Designing a nanobody against ribonuclease VapC

The target is a VapC ribonuclease from Verrucomicrobiota, or possibly one domain of it. The site spans helices and loops carrying a mix of aromatic, aliphatic and charged side chains.

Target sequence: MVIDTHVLYWWLDGIPQLSKTARDSIEQASEQGVCLIISAVSLWELAHKEKNGKFSSRQPVADWPKFLRDIPWIKIIDTDADLWLAAAALDWPHRDPADRIIAATALRHGVPVLTKDRVFHESGCPVRAVW

Starting nanobody: QVQLVESGGGSVQAGGSLRLSCAASGKTFGIYILGWFRQAPGKEREGVAALNTLLRKTYYADSVKGRFTVSLDNAKNTVYLQMNSLKPEDTALYYCAASENPWGTVFRPSDYDYWGQGTQVTVSA

Computed backbone of the complex, before any changes:
């Protein structure tokens, strides 16, 4: 599955806002080697918020990719031109580019998005969301 | 809140082996680093072995490399320390510790959030 930006930082900071389903999904990925997908756009969102003083964590976001790439059941997906165009083409009124990249990433891989965000759970969303 | 309970300590002659166990109970989601520390009389608490569960990496103090092995049984939420070729200088109170910080250093006691009560290991010459 693809995790959204909030799930990524809740998971690594140990914040108890994760649902039982989200915790079980992350634990299953760890135990069974099922790939957990992170969009590179989530790292951009967190780094941008960090620079603007709107987000802080135990480690600078610049250090996160090296750490995450060393986790055997994690995959960071870069945003190439085809993925940008796929995100732009989504039949989805929601305009946030980061959310559209996350959705397009999930569609490309045939997996749901793990997210608390209501916009992914509404009937207009082109991808399946879980929480 | 995580509770850690060590067991398996005891007395053994030099060259012998012991296996320590640390059973974790409570809310174990978000525990990323599991460590073994020891404290001999008159000495500071020191790191012995650790496991980063996300990276699947193990770490050892130089004094125990090749003799000690740390492992985890996920089904039982139990971390083990297999201690082989024991020496009198391994005599200490051994502690299990757990950290919620995936970035933490593995041998700094202050980076650990939860501690067991300790189990004594005594190695006679």
């Amino acid at each position: 599955m693809v995790i959204d930006t909030h799930v990524l930082y809740w998971w690594l900071d140990g914040i108890p806002q994760l649902s039982k389903t989200a915790r079980d999904s992350i634990e299953q990925a760890s135990e069974q080697g099922v790939c957990l997908i992170i969009s590179a756009v989530s790292l951009w969102e967190l780094a941008h918020k960090e620079k603007n003083g709107k987000f802080s964590s135990r480690q600078p976001v610049a250090d996160w990719p090296k750490f995450l790439r060393d986790i055997p059941w994690i995959k960071i997906i870069d945003t190439d031109a085809d993925l940008w165009l796929a995100a732009a083409a989504l039949d989805w009124p929601h305009r946030d580019p980061a959310d559209r990249i996350i959705a397009a990433t999930a569609l490309r891989h045939g997996v749901p998005v793990l997210t608390k965000d209501r916009v992914f759970h509404e009937s207009g969303c082109p991808v399946r969301a879980v929480w | 809140q995580v509770q850690l309970v060590e067991s398996g300590g005891g007395s053994v002659q030099a060259g012998g082996s012991l296996r320590l166990s640390c059973a974790a109970s409570g809310k174990t989601f978000g525990i990323y680093i599991l460590g073994w520390f020891r404290q001999a009389p008159g000495k500071e608490r020191e790191g012995v072995a650790a496991l980063n569960t996300l990276l699947r990496k193990t770490y050892y103090a130089d004094s125990v490399k090749g003799r000690f092995t740390v492992s985890l049984d996920n089904a039982k939420n139990t971390v083990y320390l297999q201690m082989n070729s024991l020496k009198p200088e391994d005599t200490a109170l051994y502690y299990c510790a757990a950290s919620e910080n995936p970035w933490g250093t593995v041998f700094r006691p202050s980076d650990y959030d939860y501690w067991g009560q300790g189990t004594q290991v005594t190695v006679s010459a």

Numbering runs sequentially along each chain, without an antibody scheme. The structures are computed, so every effect on binding below is a prediction and not a measurement. Each design is made from and compared with the template, meaning the best design so far.

1. E100R, in CDR3, is predicted to bind better and becomes the template. Glutamate and arginine both make a backbone hydrogen bond to target Arg58, so the contacts don't explain the gain.

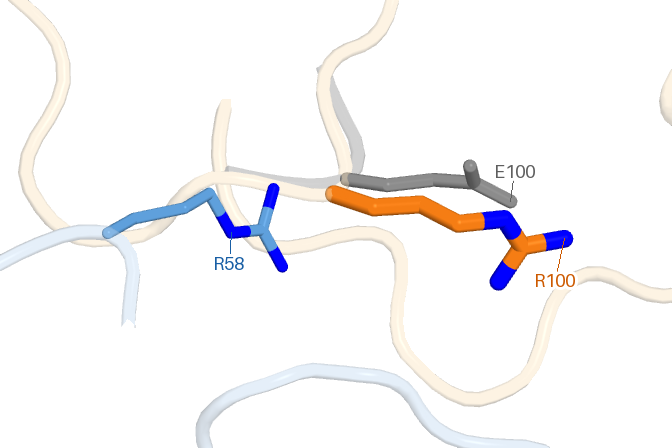
E100R beside target Arg58, with the old side chain gray, the new one orange and the target's residue blue. In every panel, a dashed line is a polar contact in that particular model; the text follows the consensus of the predictions, so the two can differ.

2. F29D, in CDR1, is expected to hurt badly and is dropped. The phenylalanine lies against target Trp11, Leu18, Arg23, Ile26 and Glu27, whereas the aspartate variant has no reliable placement. A short, charged side chain probably cannot cover this broad patch as a ring does.

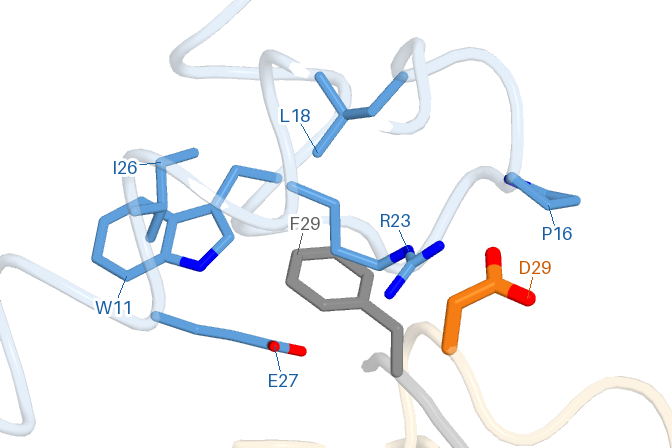
F29D among target Trp11, Leu18, Arg23, Ile26 and Glu27.

3. R56H, in CDR2, is computed to be unfavorable, so the template keeps Arg56. A hydrogen bond to the backbone of target Ser30 gives way to packing against Pro72. Nearby, binder Leu54 gains a backbone hydrogen bond to target Trp73, and binder Leu55 trades target Phe67 for Ile71. The gains apparently don't cover the losses.

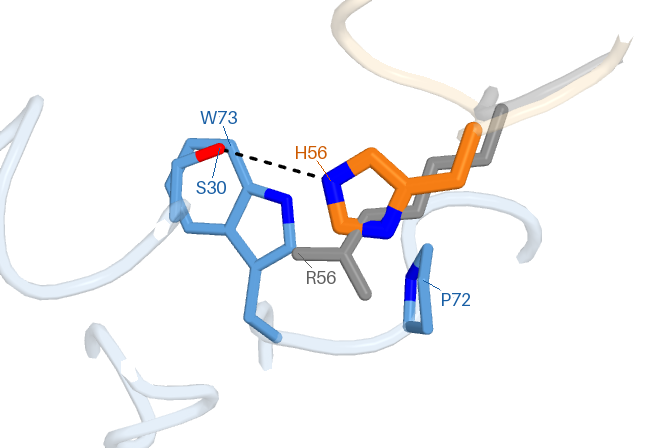
R56H with target Ser30, Pro72 and Trp73.

4. R56K, K57G and R100S together are predicted to impair binding severely, and none is kept. In the template, Arg56 and Arg100 hydrogen-bond to target Ser30 and Arg58 respectively, while Lys57 has no lasting contact. The variant's position is uncertain, and no single edit can be blamed.

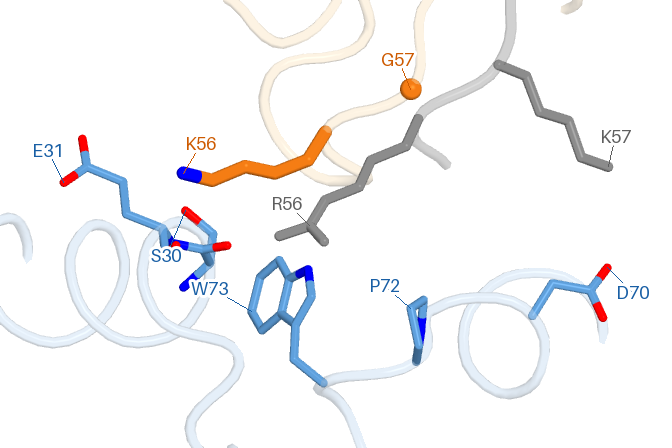
R56K and K57G near target Ser30, Asp70, Pro72 and Trp73.

5. L54T, in CDR2, is expected to reduce affinity sharply and is discarded. Leucine nestles against target Phe67, Ile71 and Trp73, but with threonine no dependable complex emerges. This hydrophobic cluster likely needs a larger, less polar partner.

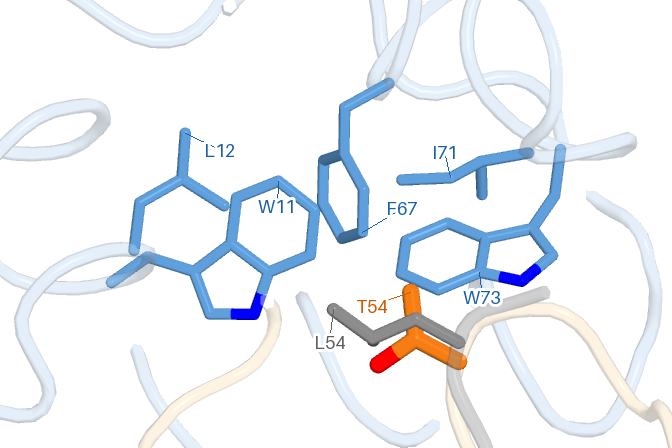
L54T facing target Phe67, Ile71 and Trp73.

6. R100Y is predicted to bind worse, so arginine stays. The template's backbone hydrogen bond to target Arg58 can't be assessed in this poorly defined complex. Since arginine outperforms both glutamate and tyrosine, positive charge may help here, though no contact shows why.

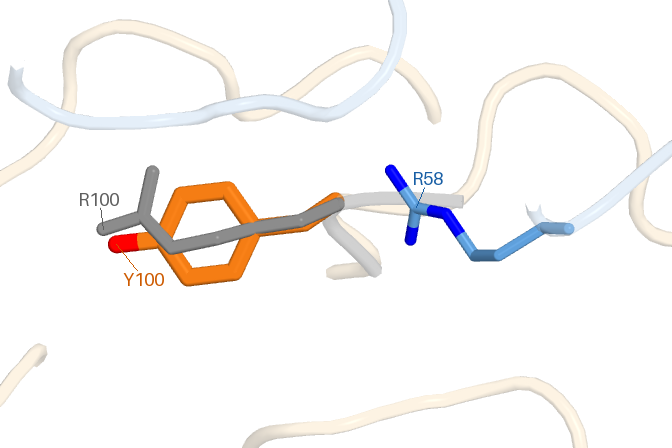
R100Y next to target Arg58.

7. L55K, R56T and P102A are computed to be strongly unfavorable as a set and are rejected. Beforehand, binder Leu55 touches target Phe67 and Asp70, binder Arg56 bonds to target Ser30, and CDR3's Pro102 rests on target Phe67. Afterward the binder can't be placed reliably, and the three effects can't be separated.

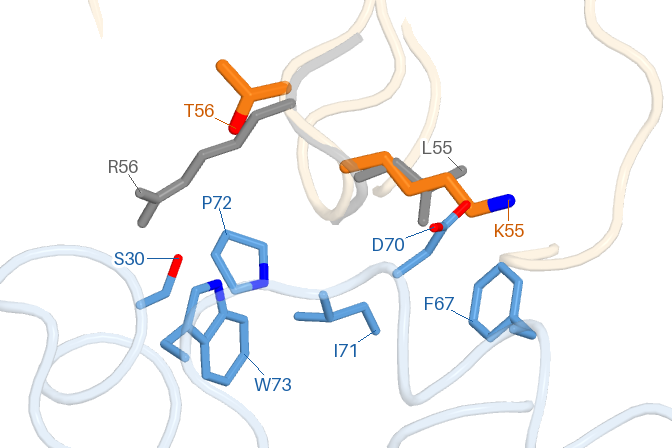
L55K and R56T near target Ser30, Phe67, Asp70 and Pro72.

8. Y32F, L55R and R100K leave predicted binding about the same, and the template stands. In CDR1, Phe32 still packs against target Trp11 but loses tyrosine's hydrogen bonds to it. Arg55 retains leucine's contacts and adds a salt bridge to target Asp70, while Lys100 preserves the backbone bond to target Arg58. Elsewhere, binder Asn74 meets target Glu31 and binder Asn101 leaves target Arg58. Gains and losses may cancel.

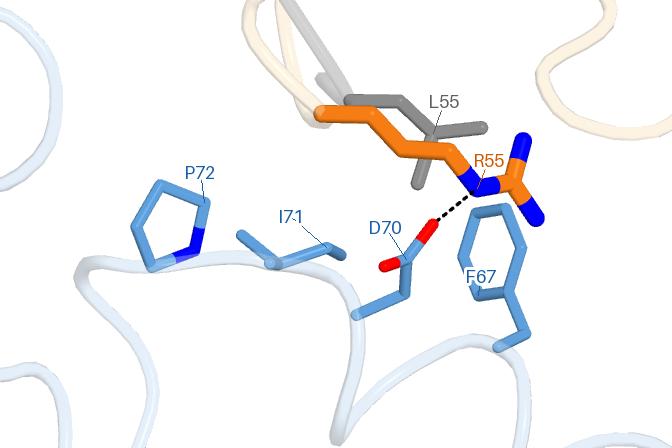
L55R with target Phe67, Asp70, Ile71 and Pro72.

9. With F29H, R100K and W103Q, affinity is expected to fall steeply, so all are dropped. No clear binding mode remains. The template's Phe29 covers the patch around target Leu18, and its Trp103, in CDR3, lies against target Gln59, Trp64 and Phe67. Making both smaller and more polar is the likelier cause, since design 8 tolerates Lys100.

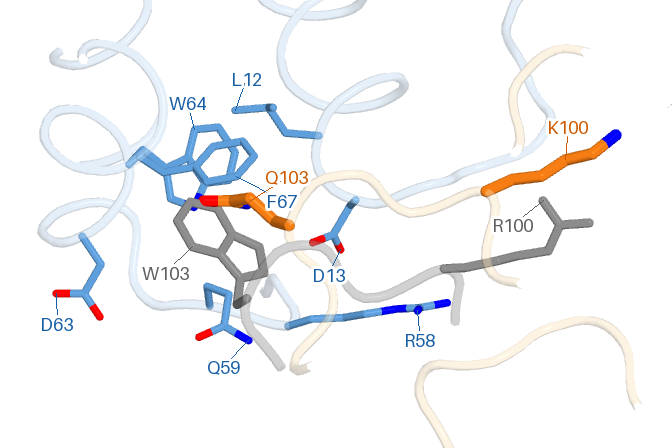
W103Q and R100K near target Arg58, Gln59, Trp64 and Phe67.

10. N52S, L54G and K57Y, all in CDR2, are predicted to bind far worse and are set aside. The new contacts are uncertain. In the template, Asn52 only grazes target Phe67 and Lys57 has no stable partner, so stripping Leu54 from its hydrophobic cluster is the main suspect, in line with design 5.

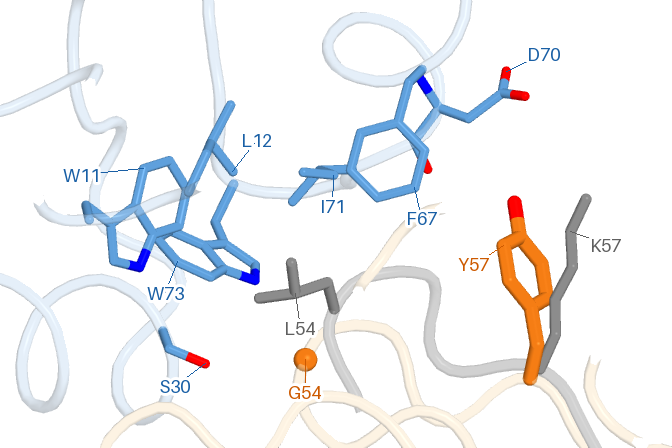
L54G and K57Y, overlaid on the template's pose, near target Phe67, Asp70, Ile71 and Trp73.

11. R56W is expected to hurt and is not adopted. Arginine hydrogen-bonds to the backbone of target Ser30, while the tryptophan variant finds no convincing orientation. The bulky, rigid indole may be unable to reproduce that bond.

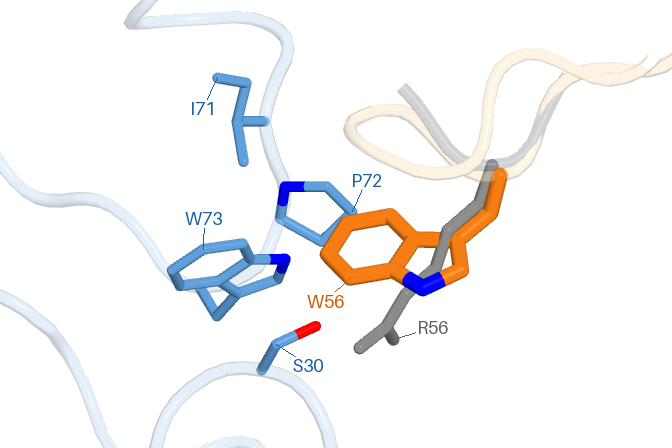
R56W, overlaid on the template's pose, beside target Ser30, Pro72 and Trp73.

12. L54I, L55K and R56H together are predicted to improve binding, and all enter the template. Ile54 keeps target Phe67, Ile71 and Trp73, reaches Trp11 and adds a backbone hydrogen bond to Trp73. Lys55 retains leucine's packing and forms a salt bridge with target Asp70. His56 keeps the bond to target Ser30's backbone, bonds to that serine again and leans on Pro72. Elsewhere, binder Lys57 pairs with target Asp70, framework Asn74 touches target Glu31, and binder Phe29 loses target Trp11. Because R56H alone is computed to be unfavorable, histidine's value seems to depend on its neighbors, and the credit belongs to the set.

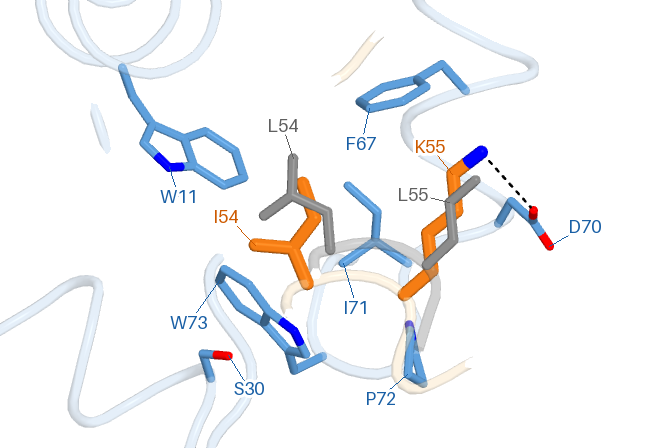
L54I and L55K among target Trp11, Phe67, Asp70, Ile71 and Trp73.

13. Y32F, now on its own, is expected to enhance affinity and is carried forward. The hydrogen bond to target Trp11's backbone goes, but the ring packs against Leu12 as well as Trp11, and binder Phe29 regains target Trp11. Nonpolar packing seems to outweigh the hydroxyl in this template. In design 8, the different accompanying residues may obscure that benefit.

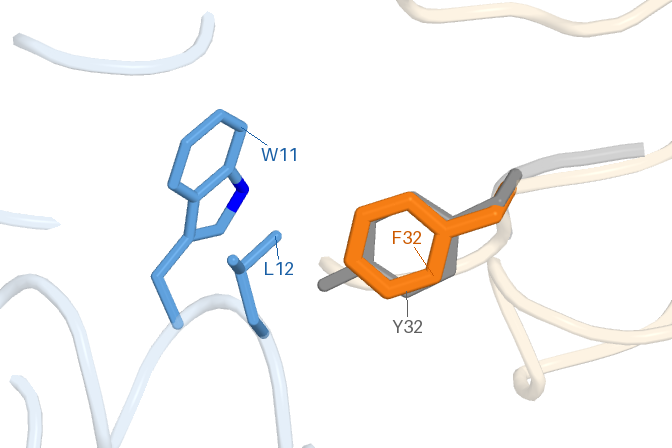
Y32F against target Trp11 and Leu12.

14. F29W, F32S and P102T are computed to be highly unfavorable, leaving the template unchanged. They alter both CDR1 rings touching target Trp11 and the proline resting on target Phe67, and no trustworthy arrangement results. Crowding at 29 or lost packing at 32 and 102 could each contribute.

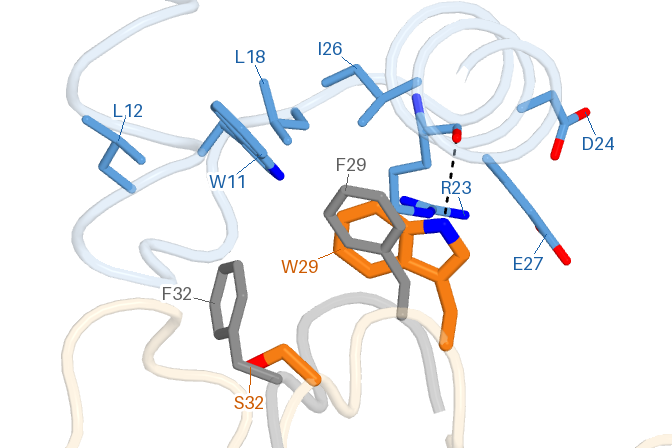
F29W and F32S near target Trp11, Leu12, Leu18 and Ile26.

15. V106T, in CDR3, is predicted to make little difference and is not retained. Neither side chain contacts the target consistently, which probably explains the indifference.

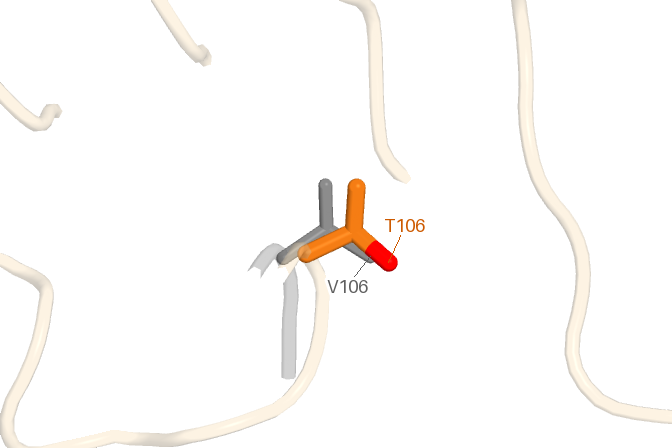
V106T, with no target residue close enough to draw.

16. N52H, in CDR2, is expected to help and joins the template. Asparagine has no persistent contact at this stage, whereas histidine packs against target Phe67. Its ring plausibly covers more of that aromatic side chain.

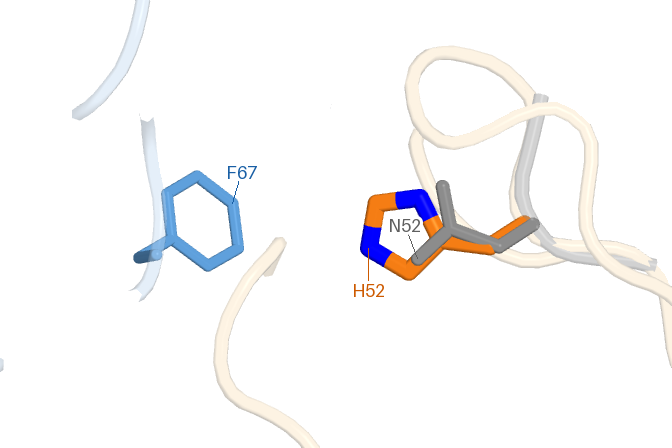
N52H beside target Phe67.

The best overall is design 16, which carries Y32F, N52H, L54I, L55K, R56H and E100R. It is predicted to bind far better than the start, with a confidently modeled interface.

Final nanobody: QVQLVESGGGSVQAGGSLRLSCAASGKTFGIFILGWFRQAPGKEREGVAALHTIKHKTYYADSVKGRFTVSLDNAKNTVYLQMNSLKPEDTALYYCAASRNPWGTVFRPSDYDYWGQGTQVTVSA

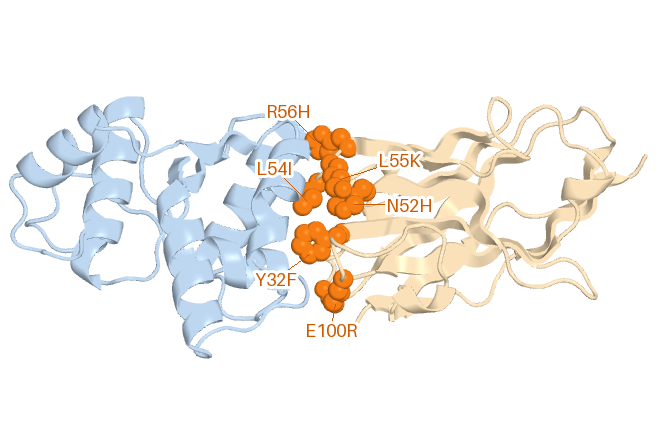
The final complex, with the target pale blue, the binder pale orange and side chains that differ from the start as orange spheres.

For this target, the predictions favor a hydrophobic core with polar contacts around it. In CDR1, that means phenylalanine at 29 and 32, covering the region around target Trp11. Binder position 54 suits a sizable aliphatic residue against target Phe67, Ile71 and Trp73. Binder His52, Pro102 and Trp103 also surround target Phe67, although the last two are never edited alone.

Around that core, the predictions favor lysines at binder 55 and 57 opposite target Asp70, and a hydrogen-bonding residue at 56 for target Ser30, with histidine favored only alongside Ile54 and Lys55. Arginine is preferred at binder 100, for reasons the contacts leave open. Avoid small polar or charged replacements at 29 and 54, tryptophan at 56, tyrosine at 100, and edits that disturb several packing residues at once.